The target is a DUF7479 domain-containing protein from Thermodesulfobacteriota.

Target sequence: MQRFPELIEKYAGWRCERCNEVLVPGPVRLEYLNVTFDVELPVCPKCAQTLIPEELATGKMLEVERILEDK

Starting minibinder sequence: SINIGDFLIRLFLLLVFAGIKEDFEEMFEAFKELAEELIEELEEDEEFQELVDAMREVIESEGSIKEKKKALRKAFRLMRKNYRKMMKKLQ

Modelled complex:
Amino acid sequence: MQRFPELIEKYAGWRCERCNEVLVPGPVRLEYLNVTFDVELPVCPKCAQTLIPEELATGKMLEVERILEDK
Amino acid sequence: SINIGDFLIRLFLLLVFAGIKEDFEEMFEAFKELAEELIEELEEDEEFQELVDAMREVIESEGSIKEKKKALRKAFRLMRKNYRKMMKKLQ
Repeated sequence: MQRFPELIEKYAGWRCERCNEVLVPGPVRLEYLNVTFDVELPVCPKCAQTLIPEELATGKMLEVERILEDK
Repeated sequence: SINIGDFLIRLFLLLVFAGIKEDFEEMFEAFKELAEELIEELEEDEEFQELVDAMREVIESEGSIKEKKKALRKAFRLMRKNYRKMMKKLQ
């Protein structure tokens, strides 16, 4: 399972926008086209809404930009 | 209206998939769906016109794989550059 402990710590105490519940770090299984990816992210315990930290999203965008540059 | 939580999960999945699977065309077609949703939410906001134009360029791309990659790279760059504003708008 992929983990981001510094990001989990940064977003500790943040709340779900819909439920106002404190987000809890939990395993999230992401499935796409027969690929499974297990990752630890802040999750709402009530509605299962998952926080994608800005740093993670923008970091992945940059990674893909690099891949697309030379392929 | 767009569900921002669902949108972010789908975007993150696509980004992870692009790094794991090397099937550019599959990733490109999946991204078009997200691009259409972004355009719908942002097209009337002058602040986002450069991003919206880049998303349209991706959707309308019919050229070579090189041309499609160039369009997609530009779209990701603009999303990254405007990420905070975009998330605030979509809330």

All structures and binding outcomes here are computational predictions, and none has been measured.

Problem: What happens when F changes to I at position 76, in the binder's fourth helix?

Solution: The change is predicted to improve binding. F76 lies against target V64, E65 and L68, whereas I76 trades L68 for M61, and the binder's R77 now rests against target E65. A compact, branched hydrophobic side chain may fit this face of the target helix better than a ring. This design becomes the running best.

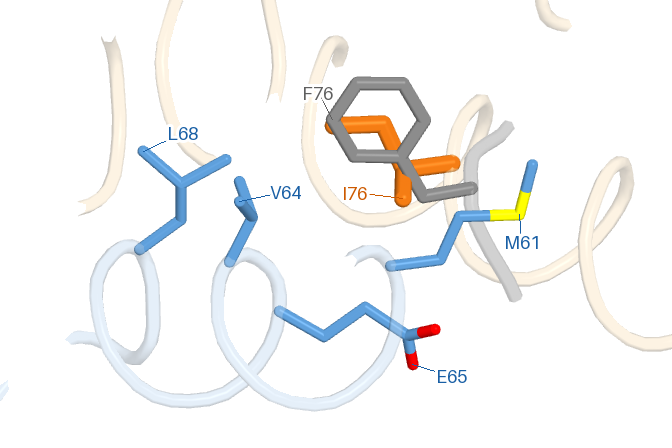
F to I at position 76 beside target M61, V64, E65 and L68, with the old side chain gray, the new one orange and target residues blue. Only one of the repeated predictions is pictured each time, with dashes for its possible hydrogen bonds; the text goes by what most predictions agree on, which may be fewer bonds.

Problem: How does G to A at position 5, in the binder's first helix, fare?

Solution: Predicted binding is about the same. The added methyl group turns a glancing touch on target Q49 into a fuller contact, apparently too small a gain to matter. The running best stays.

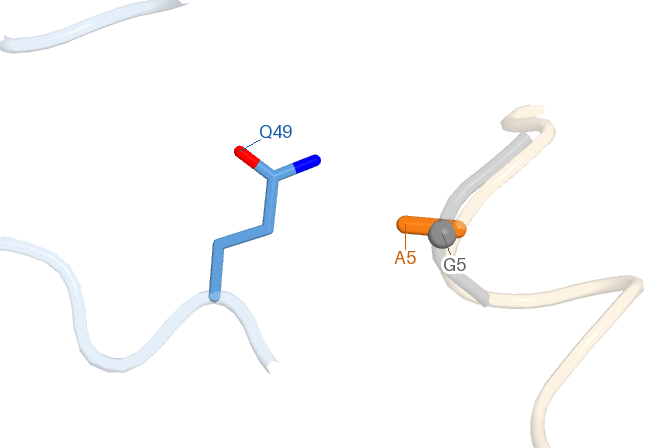
G to A at position 5, with target Q49.

Problem: What about Q to H at position 91, the binder's last residue?

Solution: The calculation shows no real preference. Q91 hydrogen-bonds to target E17, while H91 simply leans against it. A bond at a chain end, probably mobile and exposed to water, may be worth little. The change is not kept.

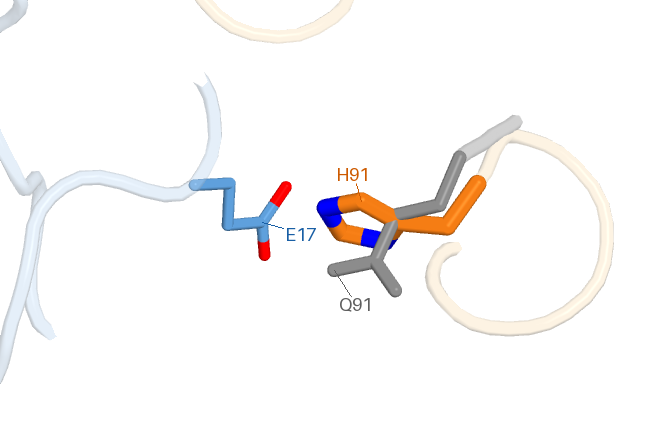
Q to H at position 91, with target E17.

Problem: This step combines F to E at position 12, E to K at position 62, I to M at position 76 and M to N at position 87. What follows?

Solution: The modelled interaction is about as strong as before. The binder settles into a different placement. F12 lies against target L30, I52 and L56, whereas E12 meets target F37 and forms a salt bridge with K60. M76 keeps the partners of I76, and positions 62 and 87 make no consistent contact. The binder's F7 and L8 gain hydrophobic contacts while its L13, L14 and L15 lose some, so gains and losses may cancel. None of the changes is kept.

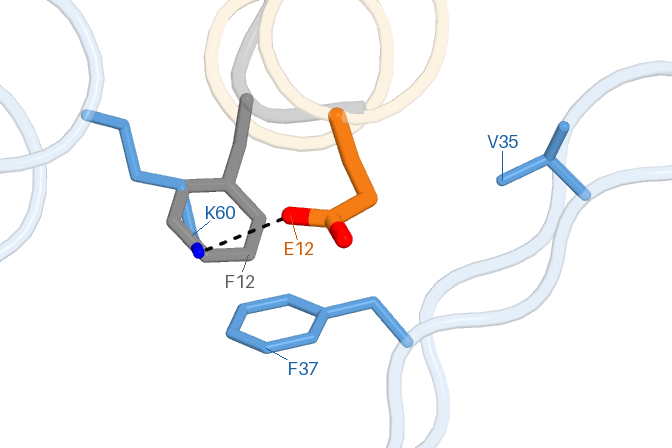
F to E at position 12, with the old binder overlaid on the new pose, beside target V35, F37 and K60.

Problem: What comes of G to A at position 5, V to T at position 16, D to S at position 23 and M to F at position 87 together?

Solution: The combination is a better predicted binder. A5 meets target Q49, and T16 keeps valine's contact with target F37 but leaves K60. Positions 23 and 87 have no lasting contact before or after. In the first helix, L8 gains target I52 and I9 gains T50, while the binder's E26 loses target L33 and I76 loses V64. A5 made no clear difference alone, and no single change can take the credit. All four enter the running best.

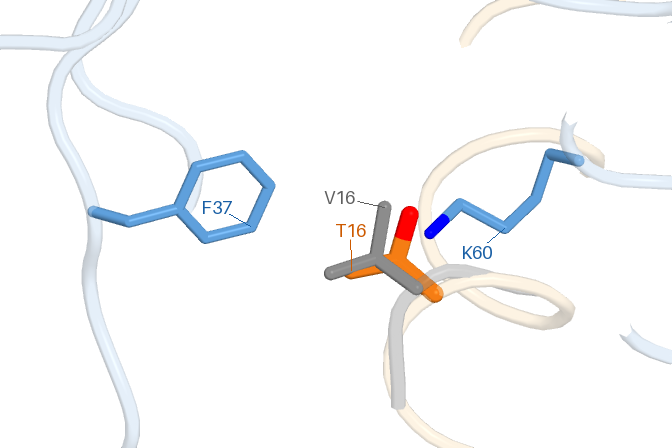
V to T at position 16, with target F37 and K60.

Problem: How does the first helix take I to L at position 9?

Solution: The modelled interaction gets stronger. I9 touches target T50 and I52, and L9 only T50. Elsewhere the binder's I20 gains target V35 and S23 gains Y32, while F12 loses F37. Leucine generally suits helices better than isoleucine and may let the binder seat more comfortably. L9 joins the running best.

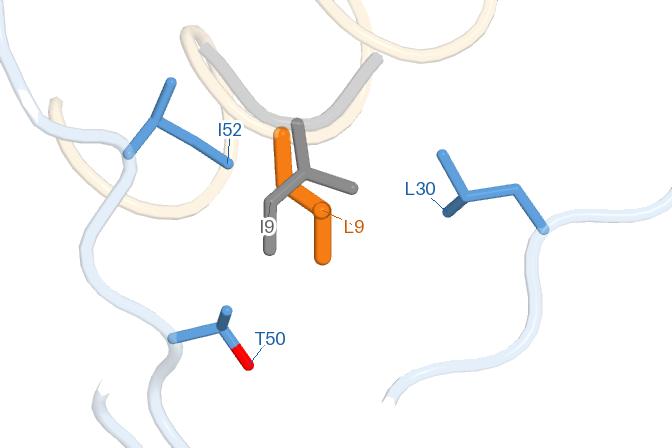
I to L at position 9, with target L30, T50 and I52.

Problem: What does Y to W at position 83, in the fourth helix, do?

Solution: It is predicted to impair binding. Both rings cover target E54, A57, T58 and M61, but with tryptophan the binder's L9 loses target T50 and L13 loses L30. The bulkier ring may nudge the first helix out of place. Y83 stays.

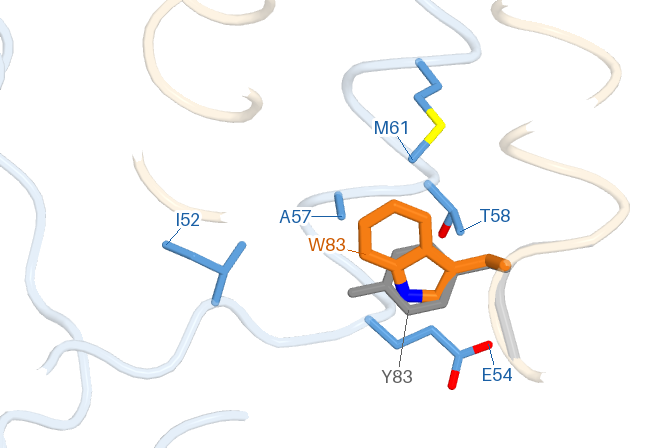
Y to W at position 83, with target E54, A57, T58 and M61.

Problem: And Y to M at position 83?

Solution: This design underperforms by a wide margin in silico. M83 keeps target E54, T58 and M61 but misses A57, and the binder's F17 loses target L30 and E31. A slender, flexible chain probably cannot fill the space as a flat ring does. The running best is unchanged.

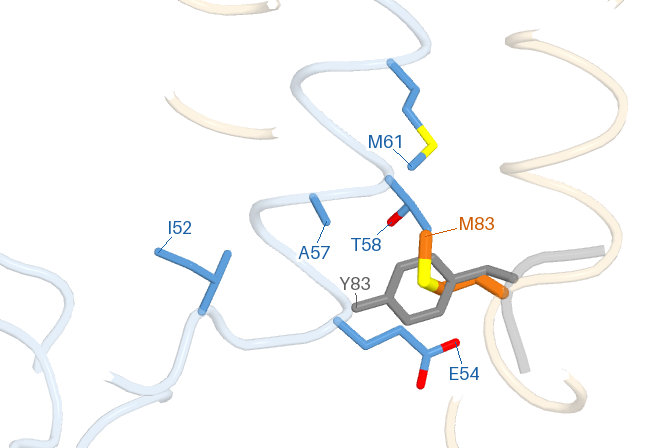
Y to M at position 83, with target E54, A57, T58 and M61.

Problem: What is the effect of L to I at position 11, in the first helix?

Solution: The calculation strongly disfavors it. Either residue only grazes target M61, so the direct contact does not explain the result. The binder's L9 moves from target T50 to I52, F17 loses L30 and S23 loses Y32, although F24 gains L68. Branching next to the backbone might disturb the helix or its fit within the binder. L11 is retained.

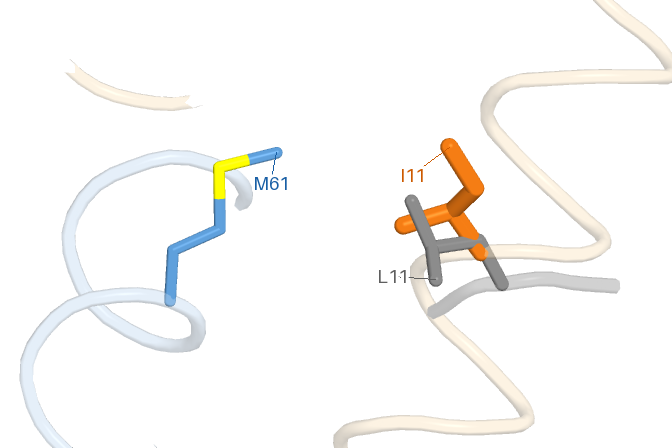
L to I at position 11, with target M61.

Problem: One turn along the helix, how does L to V at position 15 do?

Solution: The result is a much poorer predicted binder. V15 still reaches target K60, M61 and V64, but the binder's L9 loses target T50, F17 loses L30 and I20 loses V35. New contacts from its L11 and F24 do not compensate. The shorter, branched valine may meet the same partners only by shifting the helix. L15 stays.

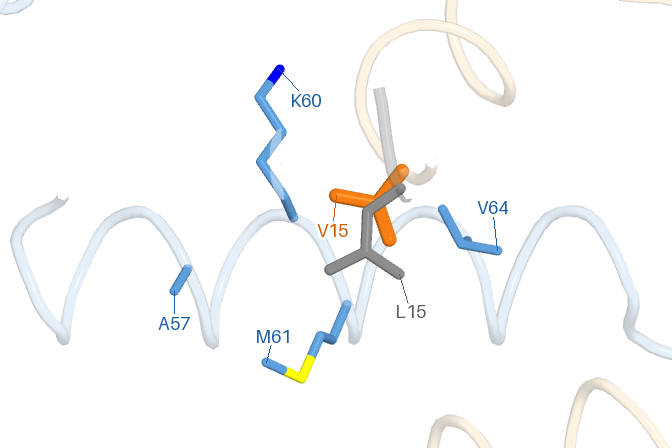
L to V at position 15, with target K60, M61 and V64.

Problem: This step makes I to D at position 20, M to I at position 27, R to W at position 73 and R to H at position 77. What is the net effect?

Solution: The design holds level in silico. D20 gives up isoleucine's contact with target V35, while I27 sits more fully against target Y32 than methionine does. W73 keeps target E65, L68 and E69 and adds a hydrogen bond to E69. H77 adds one to target E65. These gains may offset the lost hydrophobic contact, but the effects cannot be separated. Nothing is carried forward.

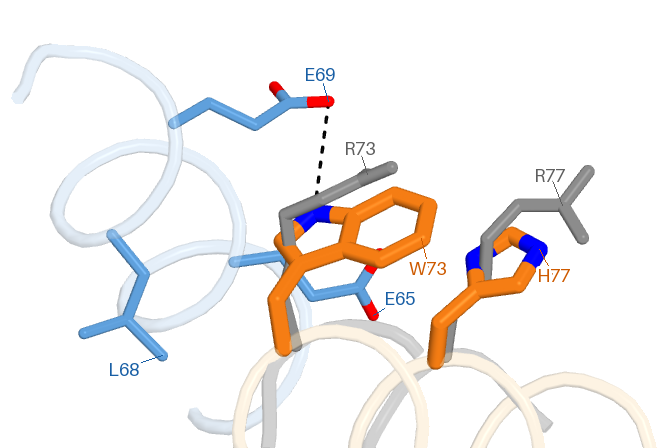
R to W at position 73 and R to H at position 77, with target E65, L68 and E69.

Problem: What happens with R to K at position 84, in the fourth helix?

Solution: Predicted binding is essentially unchanged. Both side chains lie against target E54 and form a salt bridge with it, suggesting that either positive group serves. The running best keeps R84.

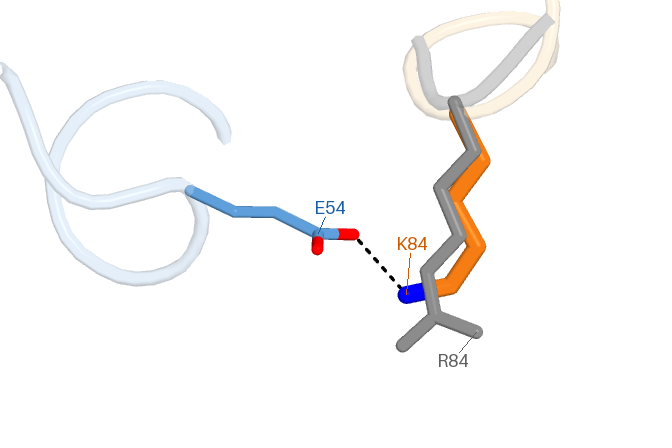
R to K at position 84, with target E54.

Problem: How does F to L at position 17, at the end of the first helix, turn out?

Solution: The modelled interaction gets weaker. F17 spreads over the target's strand residues L30, E31, Y32, V35 and F37. L17 loses L30 and E31 and picks up L33, while the binder's I20 and S23 lose target V35 and Y32. This broad, largely hydrophobic surface seems to suit an aromatic ring. F17 remains.

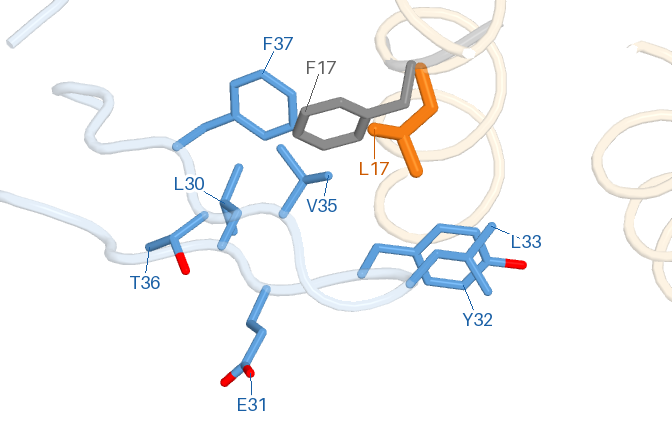
F to L at position 17, with target L30, E31, Y32, L33, V35 and F37.

Problem: Next door, what does T to E at position 16 bring?

Solution: The change is disfavored by the calculation. E16 keeps target F37 and adds a salt bridge to K60, but the binder's F17 loses target L30 and E31, and I20 loses V35. The new bridge may not repay the cost of placing a long, charged group beside a hydrophobic patch. T16 stays.

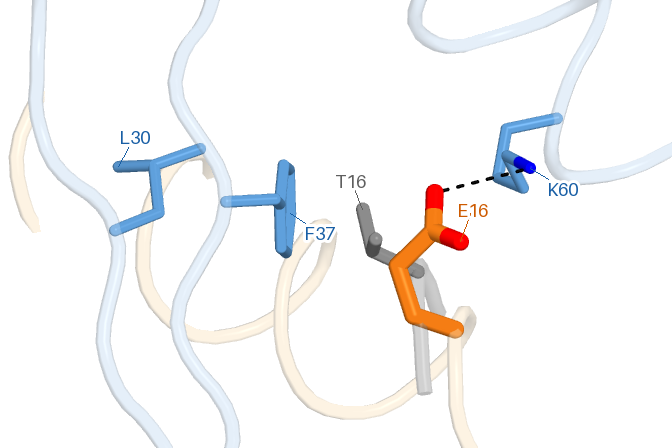
T to E at position 16, with target F37 and K60.

Problem: What about Y to T at position 83?

Solution: It is predicted to impair binding severely. T83 keeps target E54 and T58 but falls short of A57 and M61, and the binder's F17, I20 and S23 lose contacts on the target's strands. Taken with tryptophan and methionine, this suggests that the site needs a ring of about tyrosine's size. Y83 is retained.

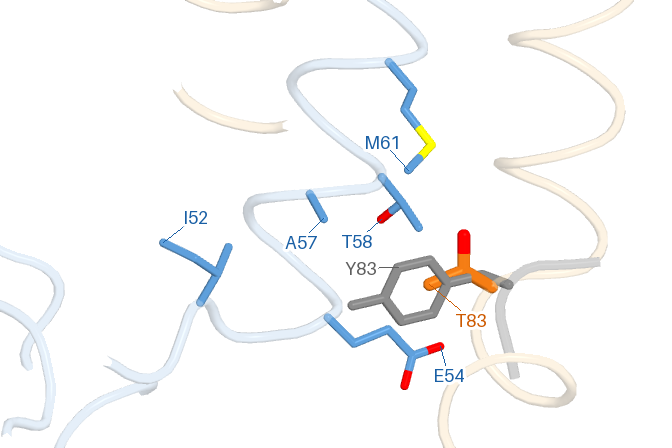
Y to T at position 83, with target E54, A57, T58 and M61.

Problem: What follows from R to Q at position 77, in the fourth helix?

Solution: The calculation rates the two about equally. Glutamine rests against target E65 as arginine does, so a positive charge seems dispensable here. The change is not adopted.

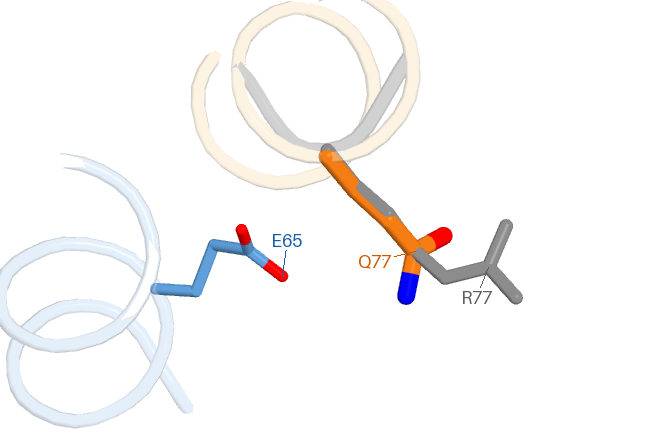
R to Q at position 77, with target E65.

Problem: How does E to Q at position 26, in the second helix, fare?

Solution: The modelled interaction hardly changes. The contact moves from target Y32 to neighboring L33, and neither side chain forms a salt bridge, which may be why the charge matters little. E26 stays.

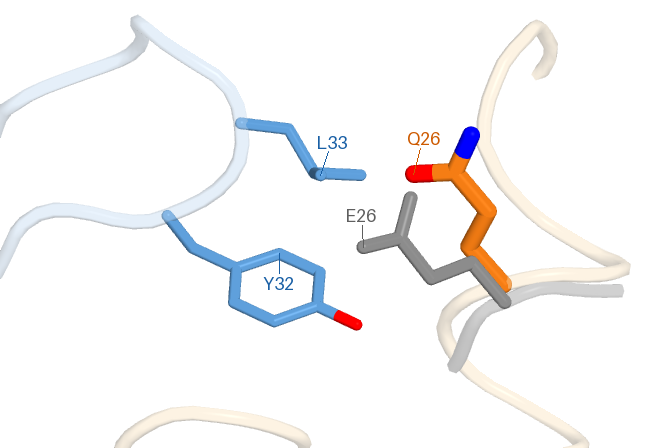
E to Q at position 26, with target Y32 and L33.

Problem: What results from A to H at position 18, I to E at position 76, R to Y at position 77 and Q to L at position 91?

Solution: This design is a far poorer predicted binder. It cannot be placed reliably on the target, so its new contacts are unknown. In the running best, A18 touches target V64, I76 meets M61 and E65, R77 meets E65, and Q91 brushes E17. H18 could crowd target V64, and E76 could repel target E65, but no one change can be blamed. All are discarded.

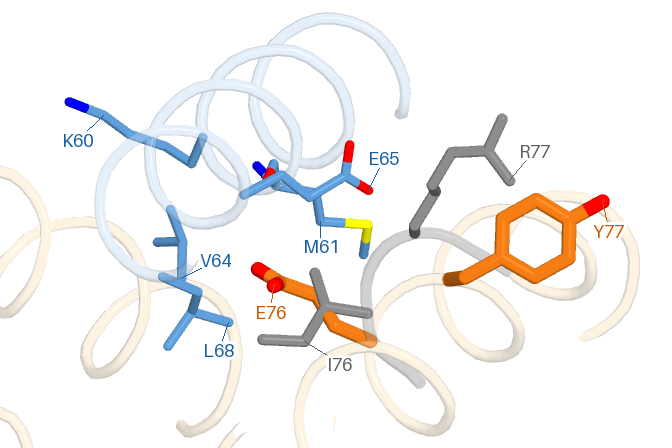
I to E at position 76 and R to Y at position 77, with target M61, V64, E65 and L68.

The best design overall is the one reached with I to L at position 9. It carries A5, L9, T16, S23, I76 and F87, and is a far better predicted binder than the start, with a confidently modelled interface.

Final sequence: SINIADFLLRLFLLLTFAGIKESFEEMFEAFKELAEELIEELEEDEEFQELVDAMREVIESEGSIKEKKKALRKAIRLMRKNYRKMFKKLQ

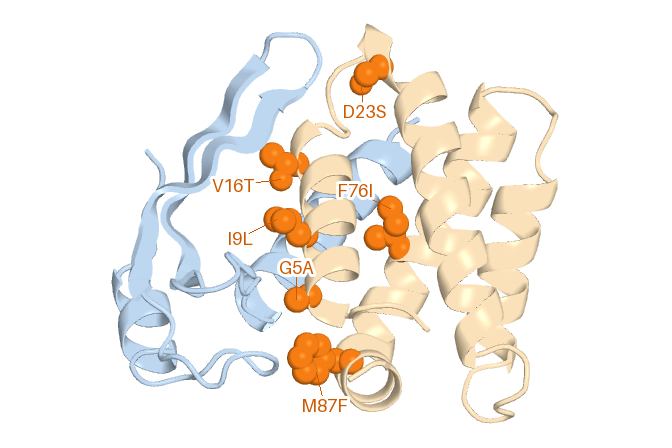
The final complex, with the target pale blue, the binder pale orange and side chains that differ from the start as orange spheres.

The predictions favor a binder that covers two mostly hydrophobic surfaces. Against the target's helical face, they favor tyrosine at binder position 83, over target A57 and M61, along with leucine at 15 and isoleucine rather than phenylalanine at 76. On the strands around target L30, Y32, V35 and F37, they favor phenylalanine at binder position 17, with a small, uncharged residue at 16. Leucine is preferred to isoleucine at both 9 and 11 in the binder's first helix.

The polar edge is more forgiving in these models. Arginine or lysine at binder position 84 pairs with target E54, and positions 26, 77 and 91 each accept glutamine. The binder's R80 bridges to target E65, though it is never varied.

The calculations advise against resizing the side chain at 83, shrinking those at 15 and 17, or putting glutamate at 16. An added salt bridge or hydrogen bond does not guarantee better predicted binding, and a change that keeps its own contacts can still loosen others across the interface.